A phenylalanine flanked by two isoleucines marks the site on this target, an RCK N-terminal domain-containing protein. The three residues form a short strand that a 93-residue minibinder lies alongside. All structures here are computed, and each change in binding reflects how a structure predictor rates the interface rather than any measurement.

Target sequence: MLIFGHPLINMQKFSHYKNIFIKTNVNCFDYNEQNIKSAKEEKVDFAIYVKNDDEVLLSNALGAKYILIEDENLAKIASKMAEFYMFDSKILFLLDNLENNLKKAYELSVDGVCLKSHIRQS

Starting binder: SDLDPDAIYPVPVVIVTLDGDNVTVRVENLNPGVVIILRPEARIDGDEVVIPARVENIDIRVKVRLILPDGREEEWSFLLEAGVDYVARVPIN

Computed backbone of the complex, before any changes:
């Protein structure tokens, strides 16, 4: 299980993209094909906040490093897609806190969790 | 850094001027001893100006001011951390 946001677990930094990419970070944004194209052109790692099944499938096909999911039902579906289609993208379930929530991530069969506070606002 | 902690420094402004297909870049209010790298690749890409940026020696807030051919000005503010490579993409409208 990948865990982003634990102070003793050294993971790549995440930042929300609005107008500026951070080349060493995972750059996070809502599904937007112009932003995906720009991230690929600049050769930066990116993660996508997905809202539906099509965005999960397209995010993986377009080369997102991580797929960020807040909705439990979508996370369960995305985990099944990721297993069936052998995604290169990792499915991360978004959490407000780690306490008593890691079992939920295991039950959803996601690749990991990401604290919302791990994603730096710009 | 050469910055005096007791002094008040104006915020550096990266001024990007569009004149047809030409993009010119200059910096105002560059603080003493601060090194900002804005090259080589400030360019127009579709409806955006792409500005690579890095500051070498201190975390600093900068403004980007875009001057359009019609004389309109647009401005954004970014916090740049020392030693981190950034790429700003600012809309032309």
């Amino acid at each position: 299980m990948l865990i982003f946001g634990h102070p003793l677990i050294n993971m790549q930094k995440f930042s929300h993209y609005k107008n500026i990419f951070i080349k060493t970070n995972v750059n996070c944004f809502d599904y937007n094909e112009q932003n995906i194209k720009s991230a690929k052109e600049e050769k930066v790692d990116f993660a996508i906040y997905v809202k539906n099944d099509d965005e999960v499938l397209l995010s993986n096909a377009l080369g997102a490093k991580y797929i960020l999911i807040e909705d439990e039902n979508l996370a369960k579906i995305a985990s099944k897609m990721a297993e069936f289609y052998m995604f290169d993208s990792k499915i991360l379930f978004l959490l407000d806190n780690l306490e008593n929530n890691l079992k939920k991530a295991y039950e959803l069969s996601v690749d990991g969790v990401c604290l919302k506070s791990h994603i730096r606002q710009s | 850094s050469d910055l005096d902690p007791d002094a008040i420094y104006p915020v550096p402004v990266v001024i990007v001027t569009l004149d047809g297909d030409n993009v010119t870049v200059r910096v105002e209010n560059l603080n003493p001893g601060v090194v900002i790298i804005l090259r080589p690749e400030a360019r127009i890409d579709g409806d955006e100006v792409v500005i690579p940026a890095r500051v070498e020696n201190i975390d600093i807030r900068v403004k980007v001011r875009l001057i359009l051919p019609d004389g309109r000005e647009e401005e954004w503010s970014f916090l740049l951390e020392a030693g981190v490579d950034y790429v700003a993409r600012v809309p032309i409208n």

The binder's seventh strand and the loop before it pair with the target through backbone hydrogen bonds: D85 with target K23, V87 with target F21, and R89 with target N19. Binder residues F78, Y86 and A88 gather around target I20, while R43 forms salt bridges with target E41 and E42 on a nearby helix.

## Mutant 1

What happens when L79V/L80V shortens two leucines in the binder's sixth strand?

Result: Computed binding goes down sharply, and the starting design stays. L79 has no steady target contact and L80 only grazes target I20, yet the mutant cannot be placed reliably. The contacts do not explain so large a loss.

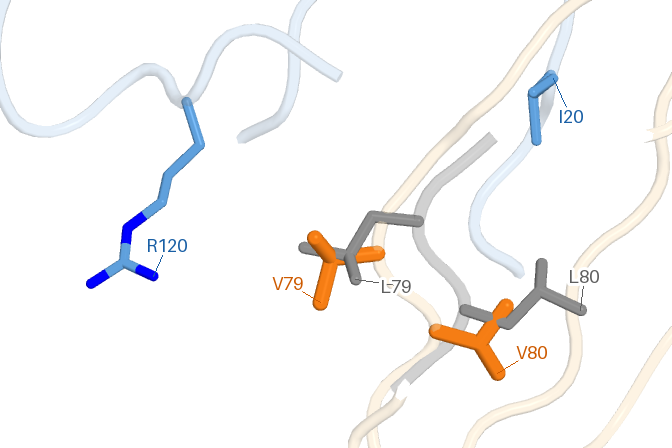
L79V/L80V near target I20 and R120, with old side chains in gray, new ones in orange and target residues in blue. Here and below, any dashes link polar atoms that lie close in one sampled model; some don't hold up in repeat predictions, and the text doesn't count them.

## Mutant 2

How does E81Q/Y86I, in a loop and the seventh strand, fare?

Result: It is a poorer predicted binder and is dropped. Y86 rests against target I20 and I22, whereas E81 has no steady partner. Losing the broad aromatic ring is a plausible cause, but the mutant's pose is uncertain and neither mutation is tested alone.

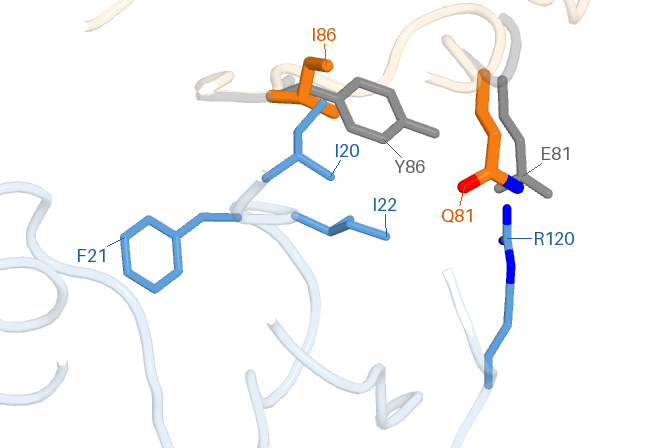
E81Q/Y86I laid onto the earlier design's pose, with target I20, F21, I22 and R120.

## Mutant 3

What does P52D do in the fourth strand?

Result: It is predicted to stabilize the complex and is carried forward. The proline makes no lasting target contact, but the aspartate forms a salt bridge with target K23, which may explain the gain. Elsewhere, binder W76 meets target N19, the L79 backbone bonds to target R120, and R43 loses its salt bridges.

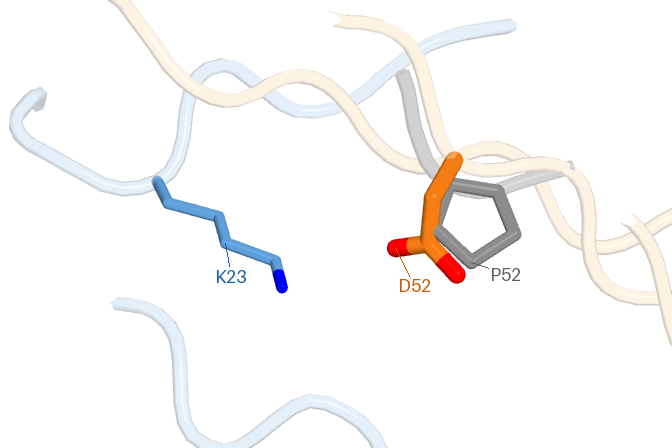
P52D beside target K23.

## Mutant 4

What follows from S1N/A88I, at the N-terminus and in the seventh strand?

Result: Computed binding goes up, making this the best design so far. Position 1 engages nothing on the target before or after. Position 88 still touches target I20, and the larger hydrophobic side chain probably fits against it more fully. Binder R43 also regains its salt bridge with target E42.

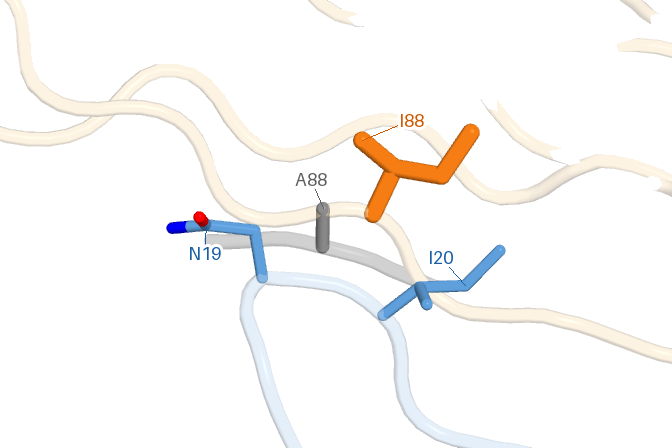
A88I with target N19 and I20.

## Mutant 5

How does the complex respond to F78Y/P91L, in the sixth and seventh strands?

Result: The pair is predicted to destabilize it severely and is discarded. F78 lies against target N19 and I20, and P91 brushes target N19; the mutant has no dependable pose. An added hydroxyl may suit the patch poorly, or the proline may help shape the strand.

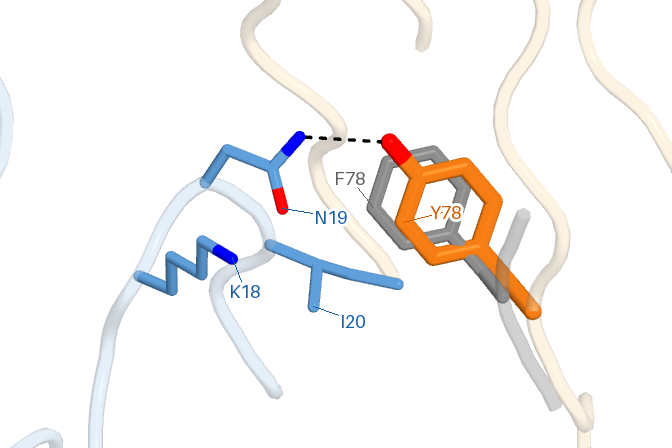
F78Y with target K18, N19 and I20.

## Mutant 6

What comes of V23P/E74K, a proline in a binder loop and a charge reversal in the sixth strand?

Result: The mutant is expected to be a stronger binder, and both mutations are kept. Neither position holds a target contact before or after, so the contacts leave the gain unexplained.

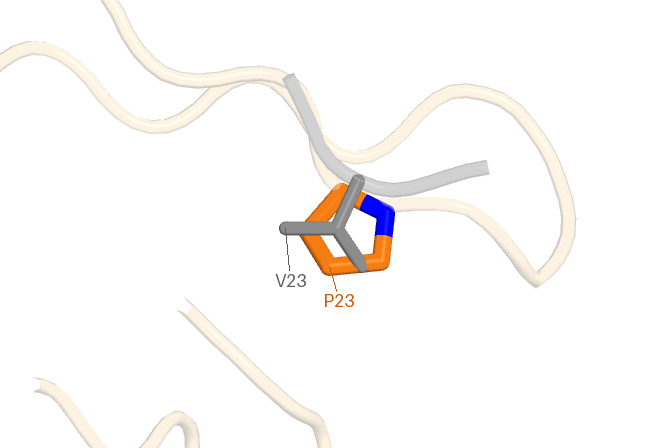
V23P, with no target residue close enough to draw.

## Mutant 7

What is the effect of W76S/D85Q, in the sixth strand and the following loop?

Result: Computed binding falls steeply, so neither is retained. W76 only skims target N19, while D85 touches target K23 and pairs with its backbone. No trustworthy pose emerges afterward. Glutamine could make the same backbone bond, so a reshaped loop or a fold deprived of its bulky tryptophan may be responsible.

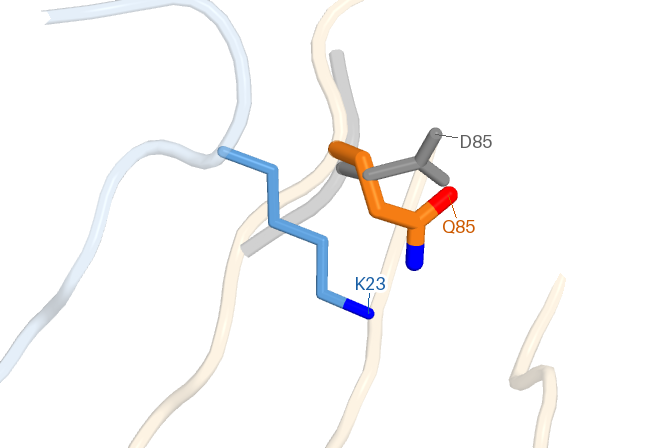
D85Q beside target K23.

## Mutant 8

Does I44R, in the third strand, change the prediction?

Result: Computed binding stays about the same, and the mutation is not adopted. Neither isoleucine nor arginine engages the target here, although the neighboring R43 reaches target E42.

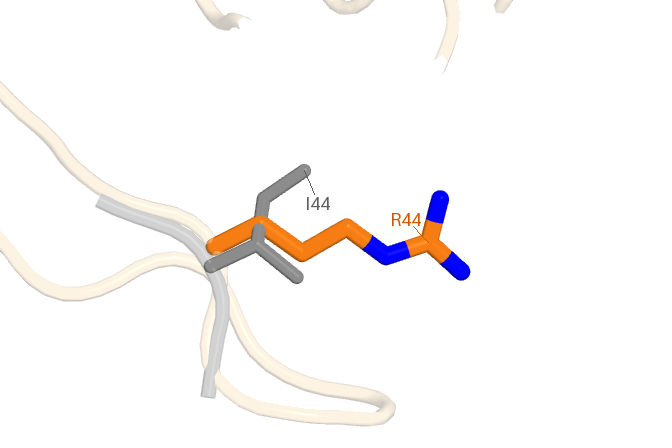
I44R, with no target residue near enough to show.

## Mutant 9

How does Y86G/R89I, both in the seventh strand, compare with the best design so far?

Result: It is a far poorer predicted binder and is set aside, with no reliable pose. Glycine removes the ring that covers target I20 and I22. R89 lies against target F21, hydrogen-bonds to target S38 and forms a salt bridge with target E42; isoleucine's side chain cannot supply those polar interactions. Either loss could matter.

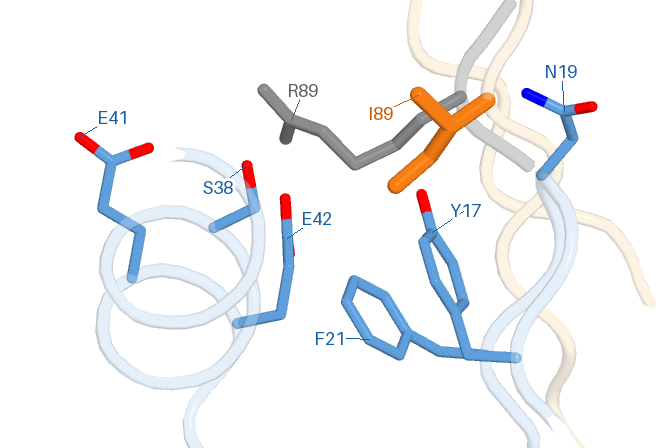
R89I laid onto the earlier design's pose, with target N19, F21, S38, E41 and E42.

## Mutant 10

What happens when I88A alone restores the original alanine?

Result: It is predicted to weaken binding, so I88 stays. Alanine still touches target I20, but binder R89 loses its backbone pairing with target N19. This isolates position 88 and suggests that isoleucine drives the gain in mutant 4. The starting design has that pairing even with alanine, so fuller hydrophobic contact is the simpler explanation.

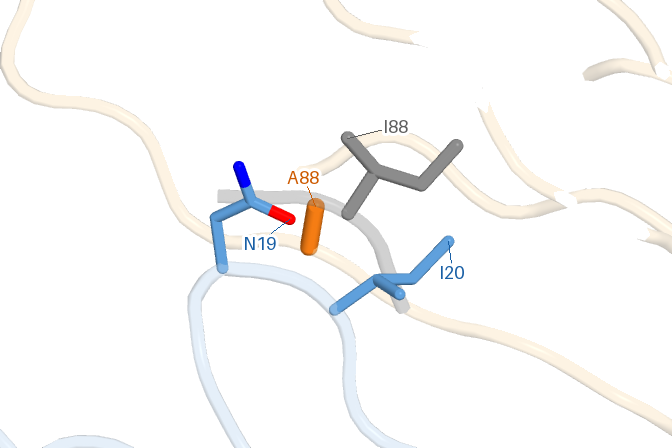
I88A with target N19 and I20.

## Mutant 11

What does R89P do to the seventh strand's interface?

Result: It is predicted to destabilize the complex greatly and is rejected. Proline still touches target F21 and S38, but the hydrogen bonds to target N19 and S38 and the salt bridge with target E42 vanish from this position. Proline has neither a backbone NH nor a charge, which probably explains the loss. New contacts from binder E48, V50 and D52 do not compensate.

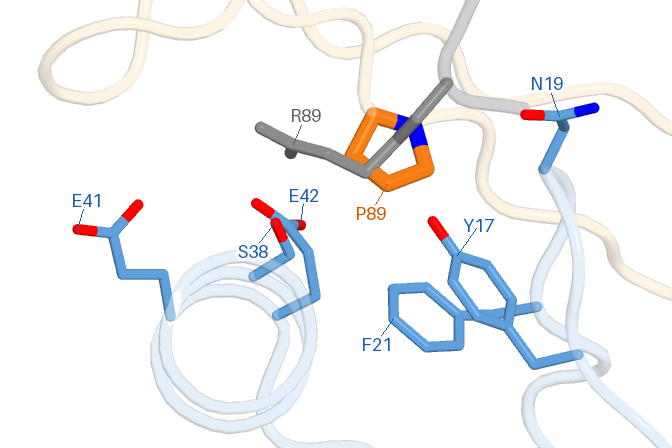
R89P with target N19, F21, S38, E41 and E42.

## Mutant 12

How does P40A/V62L, in the third and fifth strands, fare?

Result: This is a better predicted binder and becomes the best design so far. Neither position has a steady target contact in either form, though binder D2 gains a salt bridge with target K13. A small adjustment of the fold is possible, but the two mutations' contributions cannot be separated.

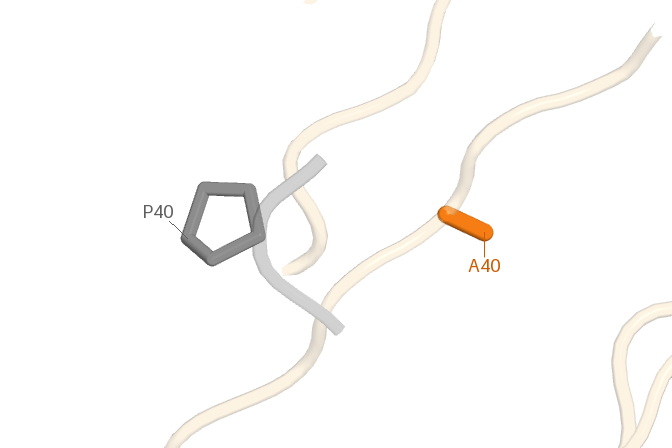
P40A, with the old binder laid onto the new pose and no target residue close enough to draw.

## Mutant 13

What results from E41R/I88A, in the binder's third and seventh strands?

Result: Computed binding goes down, and the pair is dropped. Binder position 41, previously without a partner, now brings a positive charge near target K23, which may repel it. A88 still meets target I20, but R89 loses its backbone pairing with target N19, and D2 its salt bridge with target K13.

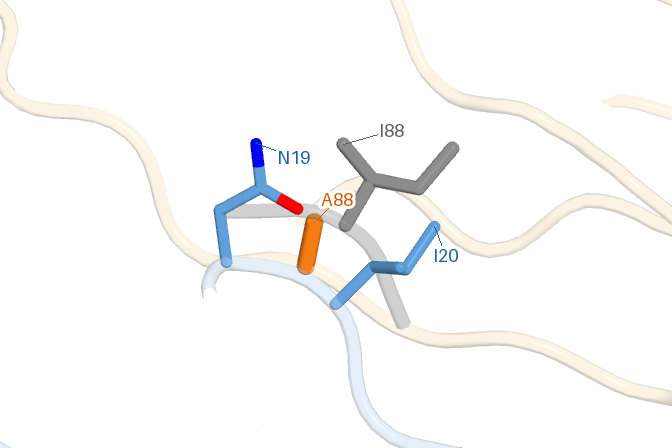
I88A beside target N19 and I20.

## Mutant 14

What does I88A do by itself in the best design so far?

Result: A weaker binder is expected, and I88 is again retained. Contact with target I20 persists, while the same links to target N19 and K13 disappear as in mutant 13. Those losses therefore do not require E41R.

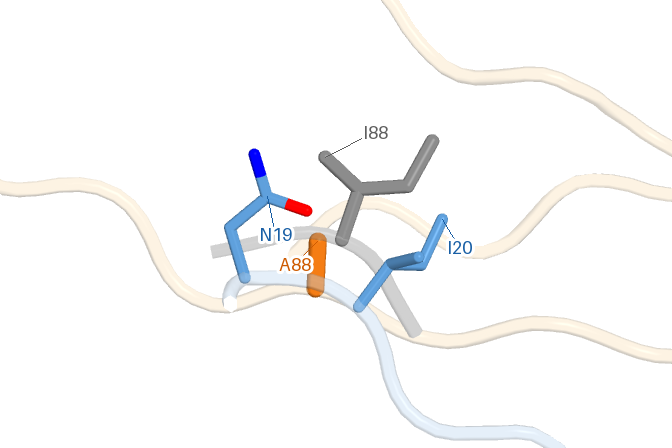
The I88A mutation with target N19 and I20.

## Mutant 15

What is the outcome of D4P/A53L, in the N-terminal loop and the fourth strand?

Result: The pair is predicted to weaken binding and is not kept. Position 4 remains unengaged, and L53 gains only a glancing contact with target I20. Binder R89 loses its backbone bonds to target N19, and D2 its salt bridge with target K13. Leucine might nudge the paired strands apart, although D4P could also contribute.

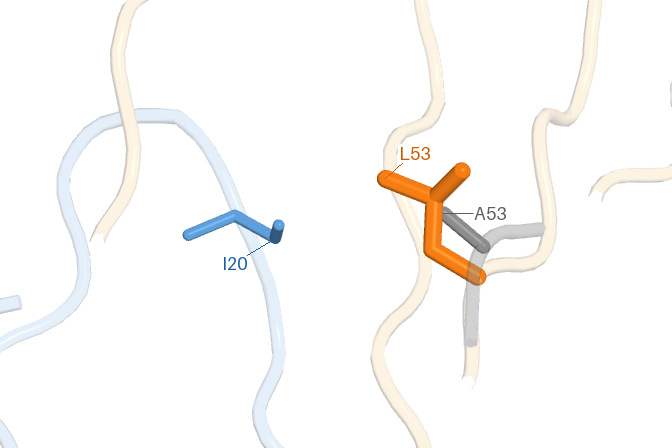
A53L near target I20.

## Mutant 16

How does A53L/I88A, enlarging one side chain and shrinking another, turn out?

Result: It is a poorer predicted binder, so the design is unchanged. L53 just grazes target I20 and A88 still touches it, but R89 again loses its backbone bonds to target N19. Bulk at position 53 apparently cannot replace bulk at 88.

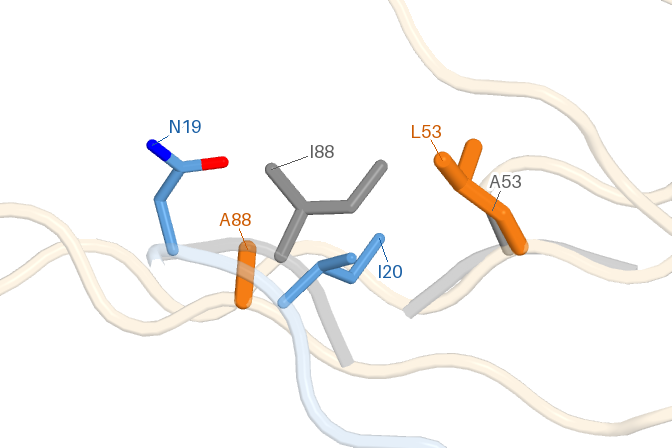
A53L/I88A with target N19 and I20.

## Mutant 17

What happens with V87M, in the seventh strand?

Result: Computed binding drops sharply, and valine stays. V87 pairs with the backbone of target F21 and nestles among target F21, K23 and E42; the mutant cannot be positioned with confidence. Short, branched valine favors strands, and the longer, flexible methionine may not fit this space.

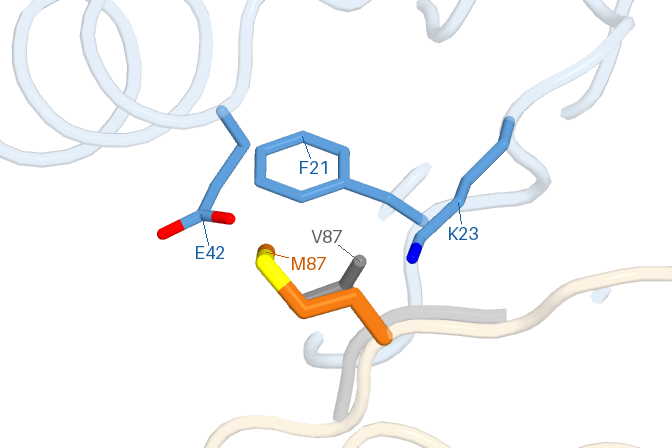
V87M with target F21, K23 and E42.

## Mutant 18

What does I44R do now that P40A/V62L is present?

Result: Predicted binding is essentially unchanged, and the mutation is left out. As before, neither side chain at this third-strand position makes a lasting target contact.

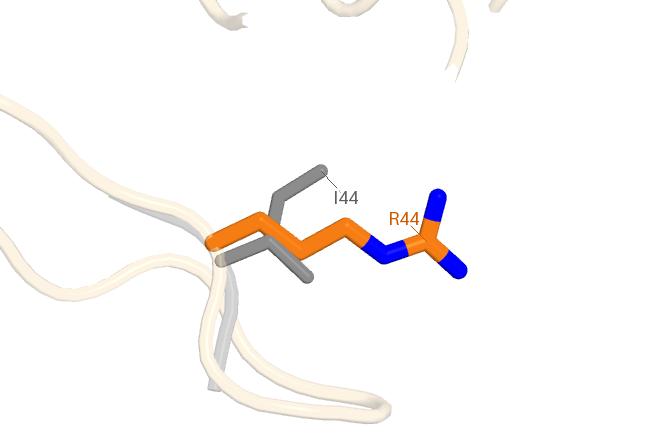
I44R, with no target residue within drawing range.

## What this target wants

The best design overall is mutant 12, which carries S1N/V23P/P40A/P52D/V62L/E74K/A88I. It is expected to be a far stronger binder than the starting design, and its interface is modelled with confidence.

Final binder: NDLDPDAIYPVPVVIVTLDGDNPTVRVENLNPGVVIILRAEARIDGDEVVIDARVENIDIRLKVRLILPDGREKEWSFLLEAGVDYVIRVPIN

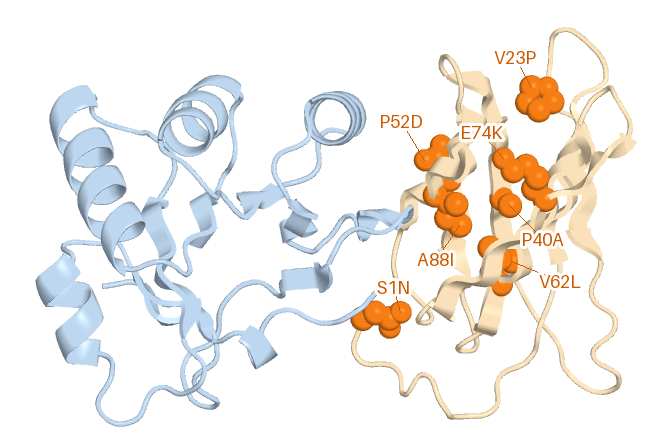
The final complex, with the target in pale blue, the binder in pale orange and side chains that differ from the start as orange spheres.

The predictions favor a binder strand that pairs with the target from N19 to K23, using the backbones of binder positions 85, 87 and 89. They favor compact valine at 87 and isoleucine over alanine at 88, against target I20. At 89 they favor arginine, which can lie along target F21 and reach target S38, E41 and E42. Aromatic F78 and Y86 complete the cover over target I20, though both are changed only in double mutants.

Peripheral charges are less clear-cut. Aspartate is favored over proline at binder position 52, but its salt bridge with target K23 is absent from the final design and appears in several poorer predicted binders.

The predictions argue against proline at 89, methionine at 87 and a return to alanine at 88. More tentatively, they disfavor leucine at 53, removing the ring at 86, and trimming the sixth strand's large hydrophobic residues, even those that hardly meet the target.